# Minibinder interface with an Archangiaceae aspartate kinase

The target is an aspartate kinase from Archangiaceae, possibly a single domain of it: MHTITGLGGVNRRQVMKFGGAALATAARIRSAAARIGAEFSRGHQVIAVVSAMGDETDRLVELAAQLSSETAHAEVDAVLAAGEQVSAGLMALALQQFGIRARSFLASQIRIRTDGCFGNAGIVEIETARLEASLSRGELPVVAGFQGVDAEERLVTLGRGGSDMTAVALAVSLRADACELFKDVDGVFAEDPRRNPHARKLERISYEQMDALVRAGAQVLQRSAVQLAARHGVRLHVRSAFHEESGTWVGHDETELPLNPTHHLQKEVA

The starting design is a 73-residue minibinder: GDDDFDDDDVEEMVKELKKRFPDMSEERARKIVKLFANEDYRELFKLIFPSDPDIFERVMMLLFSGEDERENQ

Modelled complex:
Amino acid sequence: MHTITGLGGVNRRQVMKFGGAALATAARIRSAAARIGAEFSRGHQVIAVVSAMGDETDRLVELAAQLSSETAHAEVDAVLAAGEQVSAGLMALALQQFGIRARSFLASQIRIRTDGCFGNAGIVEIETARLEASLSRGELPVVAGFQGVDAEERLVTLGRGGSDMTAVALAVSLRADACELFKDVDGVFAEDPRRNPHARKLERISYEQMDALVRAGAQVLQRSAVQLAARHGVRLHVRSAFHEESGTWVGHDETELPLNPTHHLQKEVA
Amino acid sequence: GDDDFDDDDVEEMVKELKKRFPDMSEERARKIVKLFANEDYRELFKLIFPSDPDIFERVMMLLFSGEDERENQ
Repeated sequence: MHTITGLGGVNRRQVMKFGGAALATAARIRSAAARIGAEFSRGHQVIAVVSAMGDETDRLVELAAQLSSETAHAEVDAVLAAGEQVSAGLMALALQQFGIRARSFLASQIRIRTDGCFGNAGIVEIETARLEASLSRGELPVVAGFQGVDAEERLVTLGRGGSDMTAVALAVSLRADACELFKDVDGVFAEDPRRNPHARKLERISYEQMDALVRAGAQVLQRSAVQLAARHGVRLHVRSAFHEESGTWVGHDETELPLNPTHHLQKEVA
Repeated sequence: GDDDFDDDDVEEMVKELKKRFPDMSEERARKIVKLFANEDYRELFKLIFPSDPDIFERVMMLLFSGEDERENQ
């Protein structure tokens, strides 16, 4: 059971993850920092998770490809992981402009341990001591997403959807009350809104409904992240980085929303 | 280039704030825009958040969307 203590002046713990589109420019990073800062100033403990800025990971993939045809390689992962180092530092700086004691953390600094599969590593365990210490000092940790370490402490990347996986795994390991995933879409839709402009945003769905959507080809979340959240009861909130409106809550709550498997998008496996 | 705010930029931003937040006084809108132009985000936070924490995000997202456009030019 993933409970933070009740009301009575005890504050919630939240993980807030921002995707690359939300971080594509300094102005967007400041906008994200304002959202993070608002939650922090409400008295919540907040852990921010950041992807690389914009399409930087794609650019780094292309750069590495000029020097190697191998995609599952330790040095390719070392190159790809650099993007989140940049954005984590920049987000910490932006939060500091608001007067918030923010501190960046790389996966190697907090020990996000993985199975060592370069280019597609799975998280095995996150050591929480440094993050808990940071939180207890009233700081706001900014964690570089997408990265982990192997048994020899080499950098690995988590594959497609890796920063979401970082965020969910942190929420589990730190027993957060919620994991908010800020994306360039308004939430989870029953049908692909690019094919059907009348597609309805789902307000609340169960983990099982979300898993079914992912198995049917939805790309908004990776299956492994949904499964991890489900096993530990971590509520997910998939929402827009560019609107203040509520998105889609994924949790144990039962909903009346039907799932429509008409989405046959390219299938992706975490 | 230099992205310093001039008086015309301030007036445009004040008008945009008042359009989006019609209950906001011109005096408050000007104070917000001047703090934003000076990059005094700590004072911006202090000005807006205590009285209206729910609009803080909306105000900042509006102001930074304009800055984002300049950075992309």

The site on the target runs from T25 along a helix to R42, and takes in Q97 to I100 and the loop from F242 to E244. Target A34, A38 and F98 offer a nonpolar surface, while R28, R30, R35 and R42 supply positive charge. The binder meets this site mainly with its helices 3 and 4.

All structures and binding effects described here are predicted by computation, not measured in a laboratory. Each mutant is built on the baseline, the best design up to that point, and compared with it. Substitutions are always in the binder.

## The nonpolar patch and its borders

M60Q ranks lower than the baseline. Binder M60, in helix 4, lies against target A34 and F98, whereas the mutant cannot be placed on the target with confidence. Glutamine is similar in size to methionine, but its amide needs hydrogen-bond partners, which this nonpolar patch probably cannot supply. M60 stays.

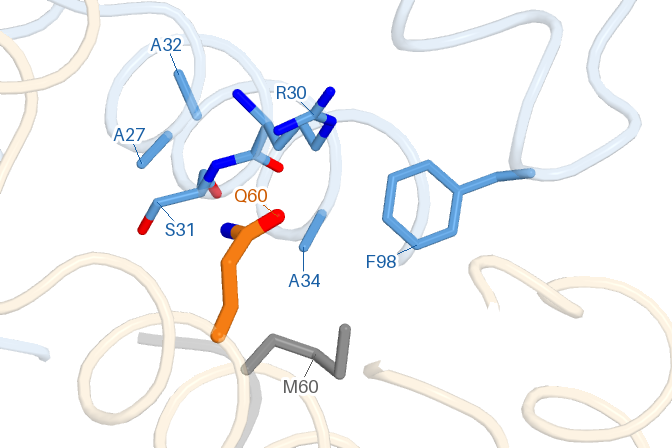
M60Q, overlaid on the baseline pose near target A34 and F98, with the old side chain in gray, the new one in orange and target residues in blue. Here and below, any dashes link polar atoms that lie close in one sampled model; the text follows the consensus of the predictions, so the two can differ.

With F56Y, the modelled interface improves. The phenylalanine in helix 4 touches target A34 and F98, and the tyrosine rests on A38 instead. Elsewhere, binder R42 picks up target G99, and binder E71 loses its hydrogen bond to the backbone of target A27. The ring remains on nonpolar surface, but these shifts give no clear reason for the gain. Y56 enters the baseline.

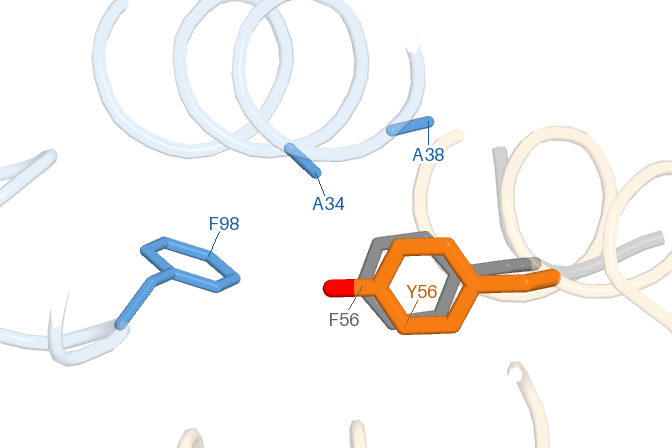
F56Y beside target A34, A38 and F98.

R42K+F45R+M61I+L62F outperforms the baseline in silico. In helix 3, K42 keeps the arginine's contacts with target F98 and G99 and makes a backbone-to-backbone hydrogen bond with Q97. Where F45 simply leans on target S41, R45 hydrogen-bonds to it and to the backbone of F98. In helix 4, I61 retains the methionine's contacts with target R35, H243 and E244 but lets go of F242, while position 62 has no steady contact before or after. Binder F49 also gains packing against target R42.

Arginine's hydrogen-bond donors seem well suited to a serine and an accessible backbone, although no single substitution can be credited. All four are carried forward.

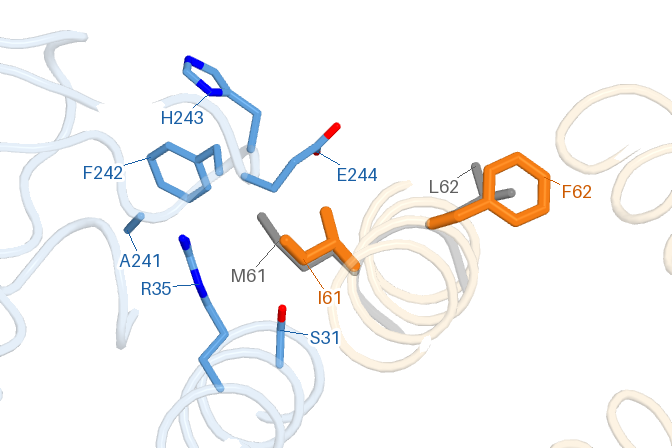
M61I and L62F near target R35, F242, H243 and E244.

P53G is far less likely to bind, by the model. Binder P53 only grazes target R42, yet the glycine mutant has no reliable placement. So slight a contact does not explain the drop. Proline restricts the backbone and glycine frees it, so the substitution may loosen this end of helix 4.

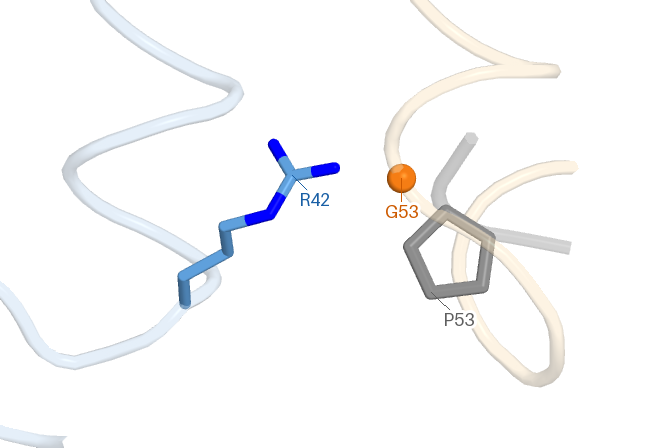
P53G, overlaid on the baseline pose next to target R42.

The modelled interface deteriorates sharply with Y41H+R45V. In the baseline, binder Y41 lies across target R30, Q97 and F98, and R45 hydrogen-bonds to S41 and the F98 backbone. The mutant's position on the target is uncertain. Histidine offers a smaller, more polar ring and valine has no side-chain donors, so either could weaken the hold of helix 3.

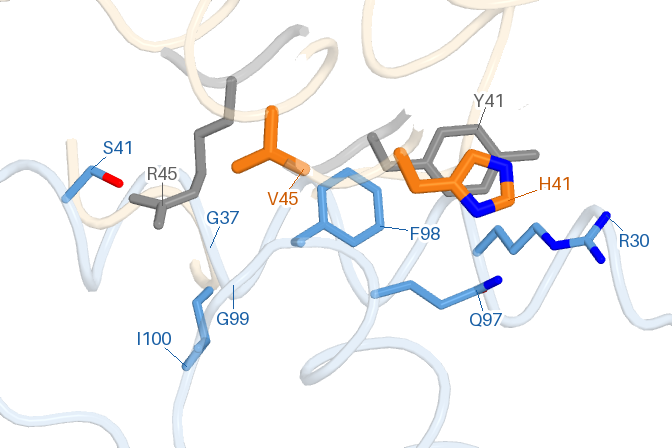
Y41H and R45V, overlaid on the baseline pose among target R30, S41, Q97 and F98.

D8E+Y56F ranks about level with the baseline. Position 8, in helix 1, makes no lasting target contact with either acid. F56 keeps the tyrosine's contact with target A38 and adds A34 and F98. The wider contact brings no net gain, and the tyrosine hydroxyl looks dispensable in this background. The baseline keeps D8 and Y56.

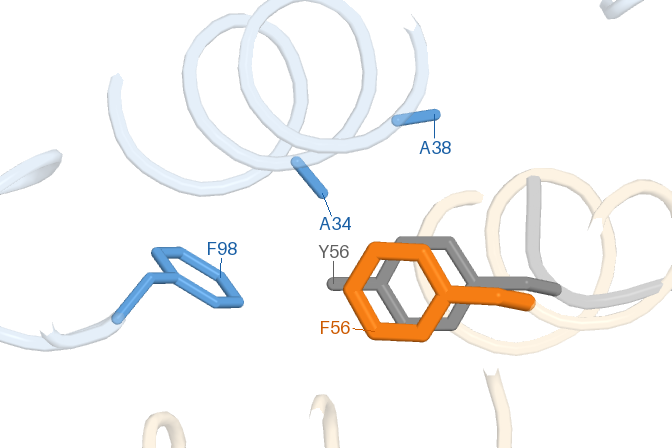
Y56F against target A34, A38 and F98.

Y41L+Y56S+I61T+E67Q underperforms by a wide margin in silico. The original binder residues span the site: Y41 on target R30, Q97 and F98, Y56 on A38, I61 on R35, H243 and E244, and E67 on A27 and R30. The model finds no dependable arrangement for the mutant. Two aromatic rings disappear, a nonpolar side chain turns polar and the charge that pairs with R30 is neutralized, so the loss could have several sources.

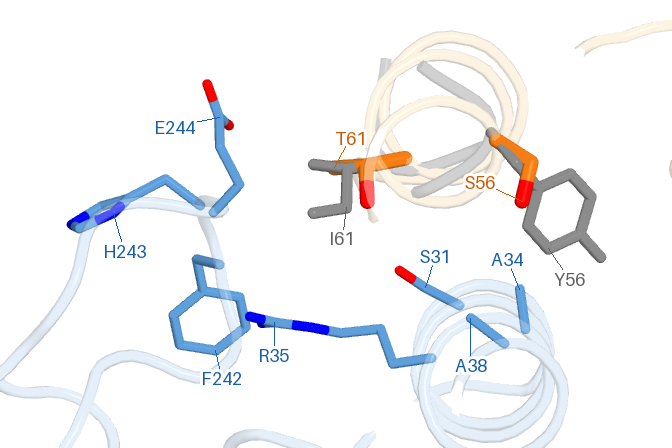
I61T and Y56S, overlaid on the baseline pose near target R35, A38, H243 and E244.

## The polar rim

K42R+R45F, which restores two starting residues in helix 3, ranks far lower. Binder K42 sits on target F98 and G99 with a backbone hydrogen bond to Q97, but the arginine only brushes these residues. F45 touches target S41 without the hydrogen bonds that R45 makes to S41 and F98. Since I61 and F62 are still present, the result shows that the K42 and R45 pair matters in this background, without separating the two.

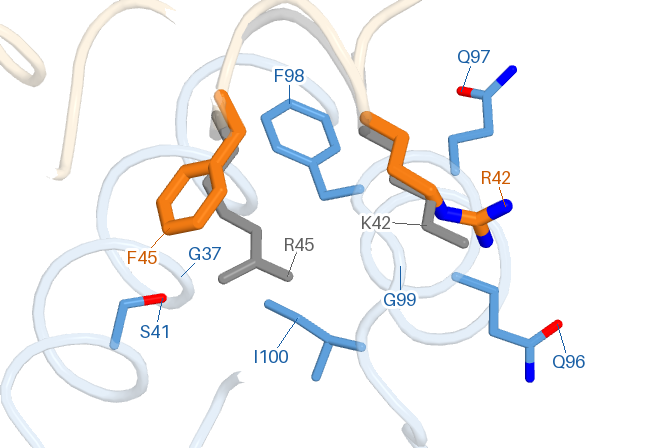
R45F and K42R near target S41, Q97, F98 and G99.

With E67W, the design is much less likely to bind, by the model. Binder E67, in helix 4, contacts target A27 and forms a salt bridge with R30. Tryptophan still reaches A27 but cannot pair with the arginine's charge, suggesting that extra nonpolar bulk is a poor replacement for the acid.

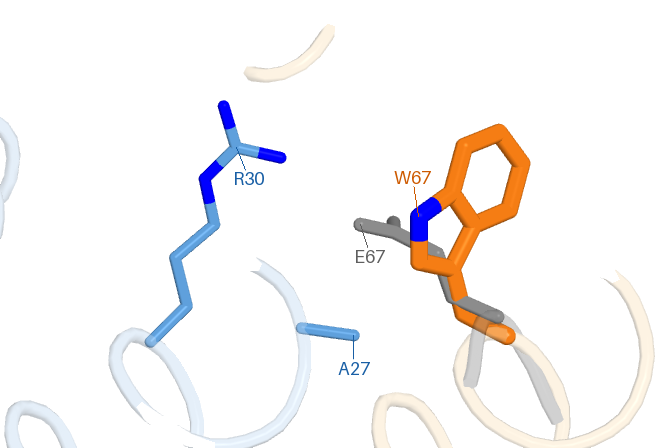
E67W beside target A27 and R30.

E39I+E57D causes the modelled interface to deteriorate heavily. Binder E39, in a loop, makes only glancing contact with target R30 and Q97, while E57 in helix 4 lies along target R35 and forms a salt bridge with it. No trustworthy complex emerges for the mutant. Aspartate keeps the charge but is one carbon shorter and less favorable in a helix, so it may serve R35 poorly. The isoleucine could also contribute.

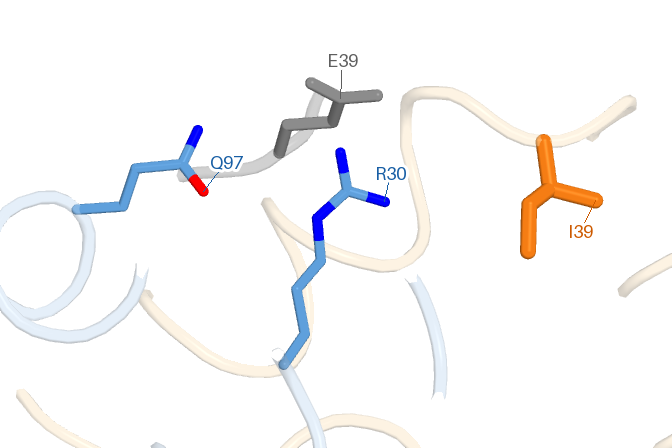
E39I, overlaid on the baseline pose near target R30 and Q97.

E39R+K42E+P53L+I61L also ranks far below the baseline. Before substitution, binder E39 and P53 hardly meet the target, K42 engages Q97 to G99, and I61 fits against R35, H243 and E244. Afterwards, the binding geometry is unresolved. An arginine at 39 might repel target R30, but the second charge reversal, the loss of proline and the altered branching at 61 are all possible causes too.

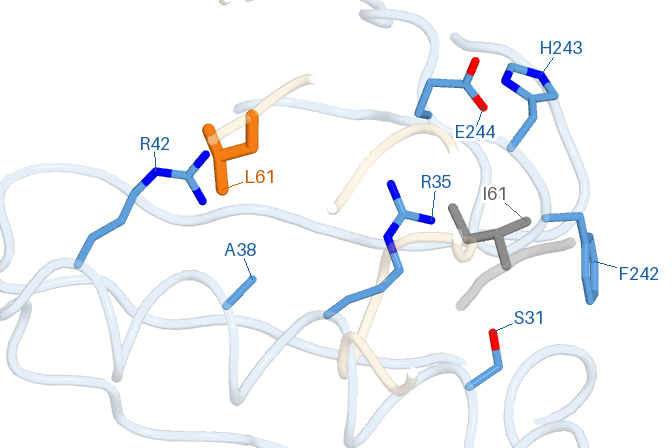
I61L, overlaid on the baseline pose near target R35, H243 and E244.

E67F underperforms badly in silico. Phenylalanine holds neither the glutamate's contact with target A27 nor its salt bridge with R30. The neighboring binder D68 switches to R30, giving up its hydrogen bond to T25 and its packing and salt bridge with R28. Together with E67W, this suggests that the target's R28 and R30 are best served by an acid each.

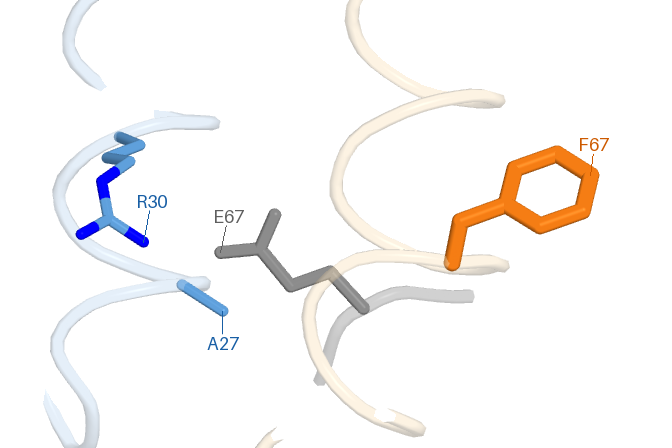
E67F near target A27 and R30.

## The ends of helix 4 and peripheral positions

G66L+N72Q ranks higher than the baseline. Position 66 has no steady target contact as glycine or leucine, and position 72 exchanges a faint touch on target T25 for one on R28. The contacts do not account for the gain. Leucine and glutamine both favor helices more than the residues they replace, so they may steady the segment carrying binder E67 and D68. Both join the baseline.

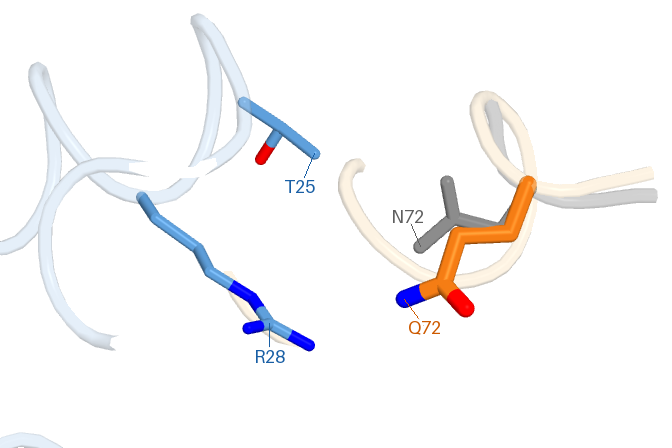
N72Q near target T25 and R28.

K42I+P53K+I61V+Q72H is less likely to bind, by the model. Binder I42 keeps contact with target F98 and G99 but lacks the backbone hydrogen bond to Q97. The smaller V61 holds target R35 and H243 but no longer reaches E244. Meanwhile, K53 turns a marginal contact with target R42 into a backbone hydrogen bond, and H72 settles on T25 where glutamine only skims R28. The losses may outweigh these additions, though the four effects cannot be separated. The baseline is unchanged.

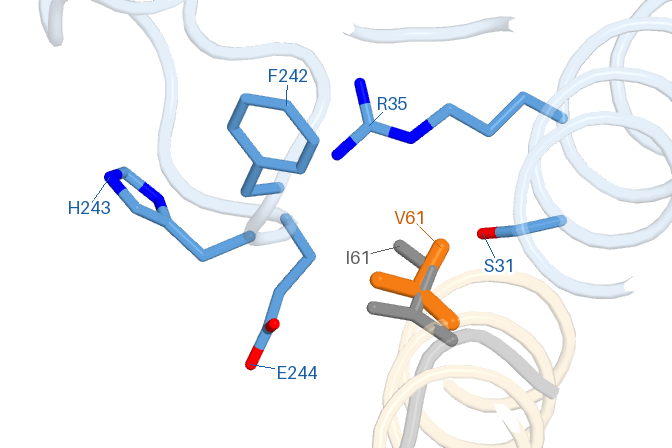
I61V near target R35, H243 and E244.

The modelled interface improves with F5Y+E39G+K46E+Y56F. Binder positions 5 and 46 have no steady target contact in either form, and G39 drops the glutamate's light touch on target R30 and Q97. F56 keeps target A38 and adds F98, while binder R45 gains contact with I100. Better nonpolar packing could help, but Y56F made no net difference alongside D8E, so the other substitutions may matter through loop shape or overall charge. All four are kept.

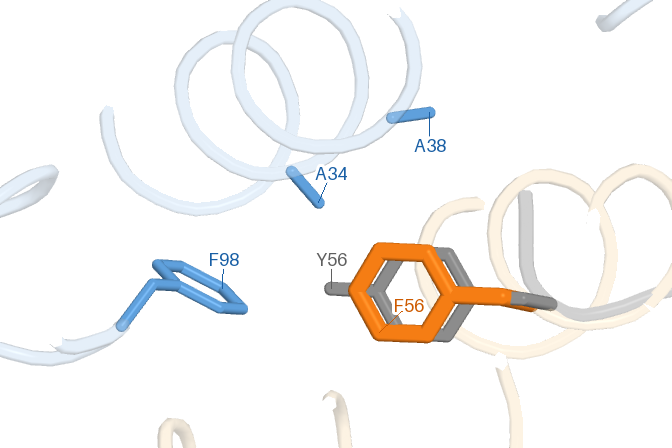
Y56F with target A34, A38 and F98.

## What the target wants from a binder

The best design is the baseline after F5Y+E39G+K46E+Y56F. It ranks far higher than the starting design, and its interface is predicted with confidence.

Its sequence is: GDDDYDDDDVEEMVKELKKRFPDMSEERARKIVKLFANGDYKELRELIFPSDPDIFERVMIFLFSLEDEREQQ

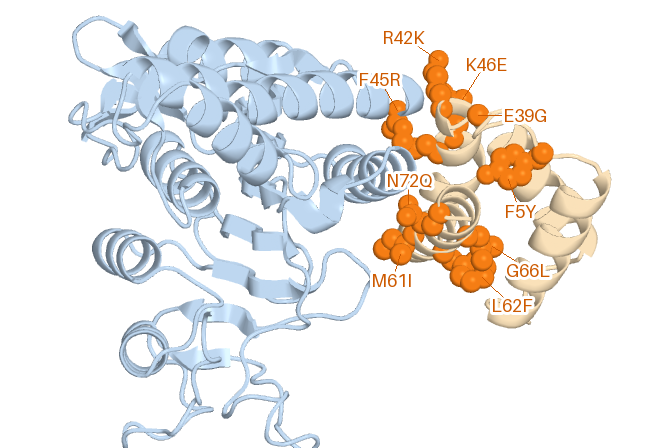
The whole final complex, with the target in pale blue, the binder in pale orange and side chains that differ from the start as orange spheres.

The predictions favor a nonpolar center around target F98, A34 and A38, covered by binder Y41, F49, F56, M60 and F64. Position 56 accepts either phenylalanine or tyrosine, whereas a polar glutamine at 60 is disfavored. Beside this center, I61 fits against target R35, H243 and E244. In helix 3, the favored pair is K42, lying along target Q97 to G99, and R45, donating hydrogen bonds to S41 and the F98 backbone.

Around the rim, the modelled interface pairs opposite charges: binder D54 with target R42, E57 with R35, E67 with R30, D68 with R28, and R58 with E244. Of these, the acid at 67 has the most direct support. Positions 54, 58 and 68, like 49 and 64, are supported only by their modelled contacts.

The predictions argue against aromatic residues at 67, glycine in place of P53, and returning both 42 and 45 to their starting residues. Smaller side chains at 41, 45, 57 or 61 also accompany lower rankings, though only in combination with other substitutions. Away from direct contact, the helix-forming pair L66 and Q72 is favored.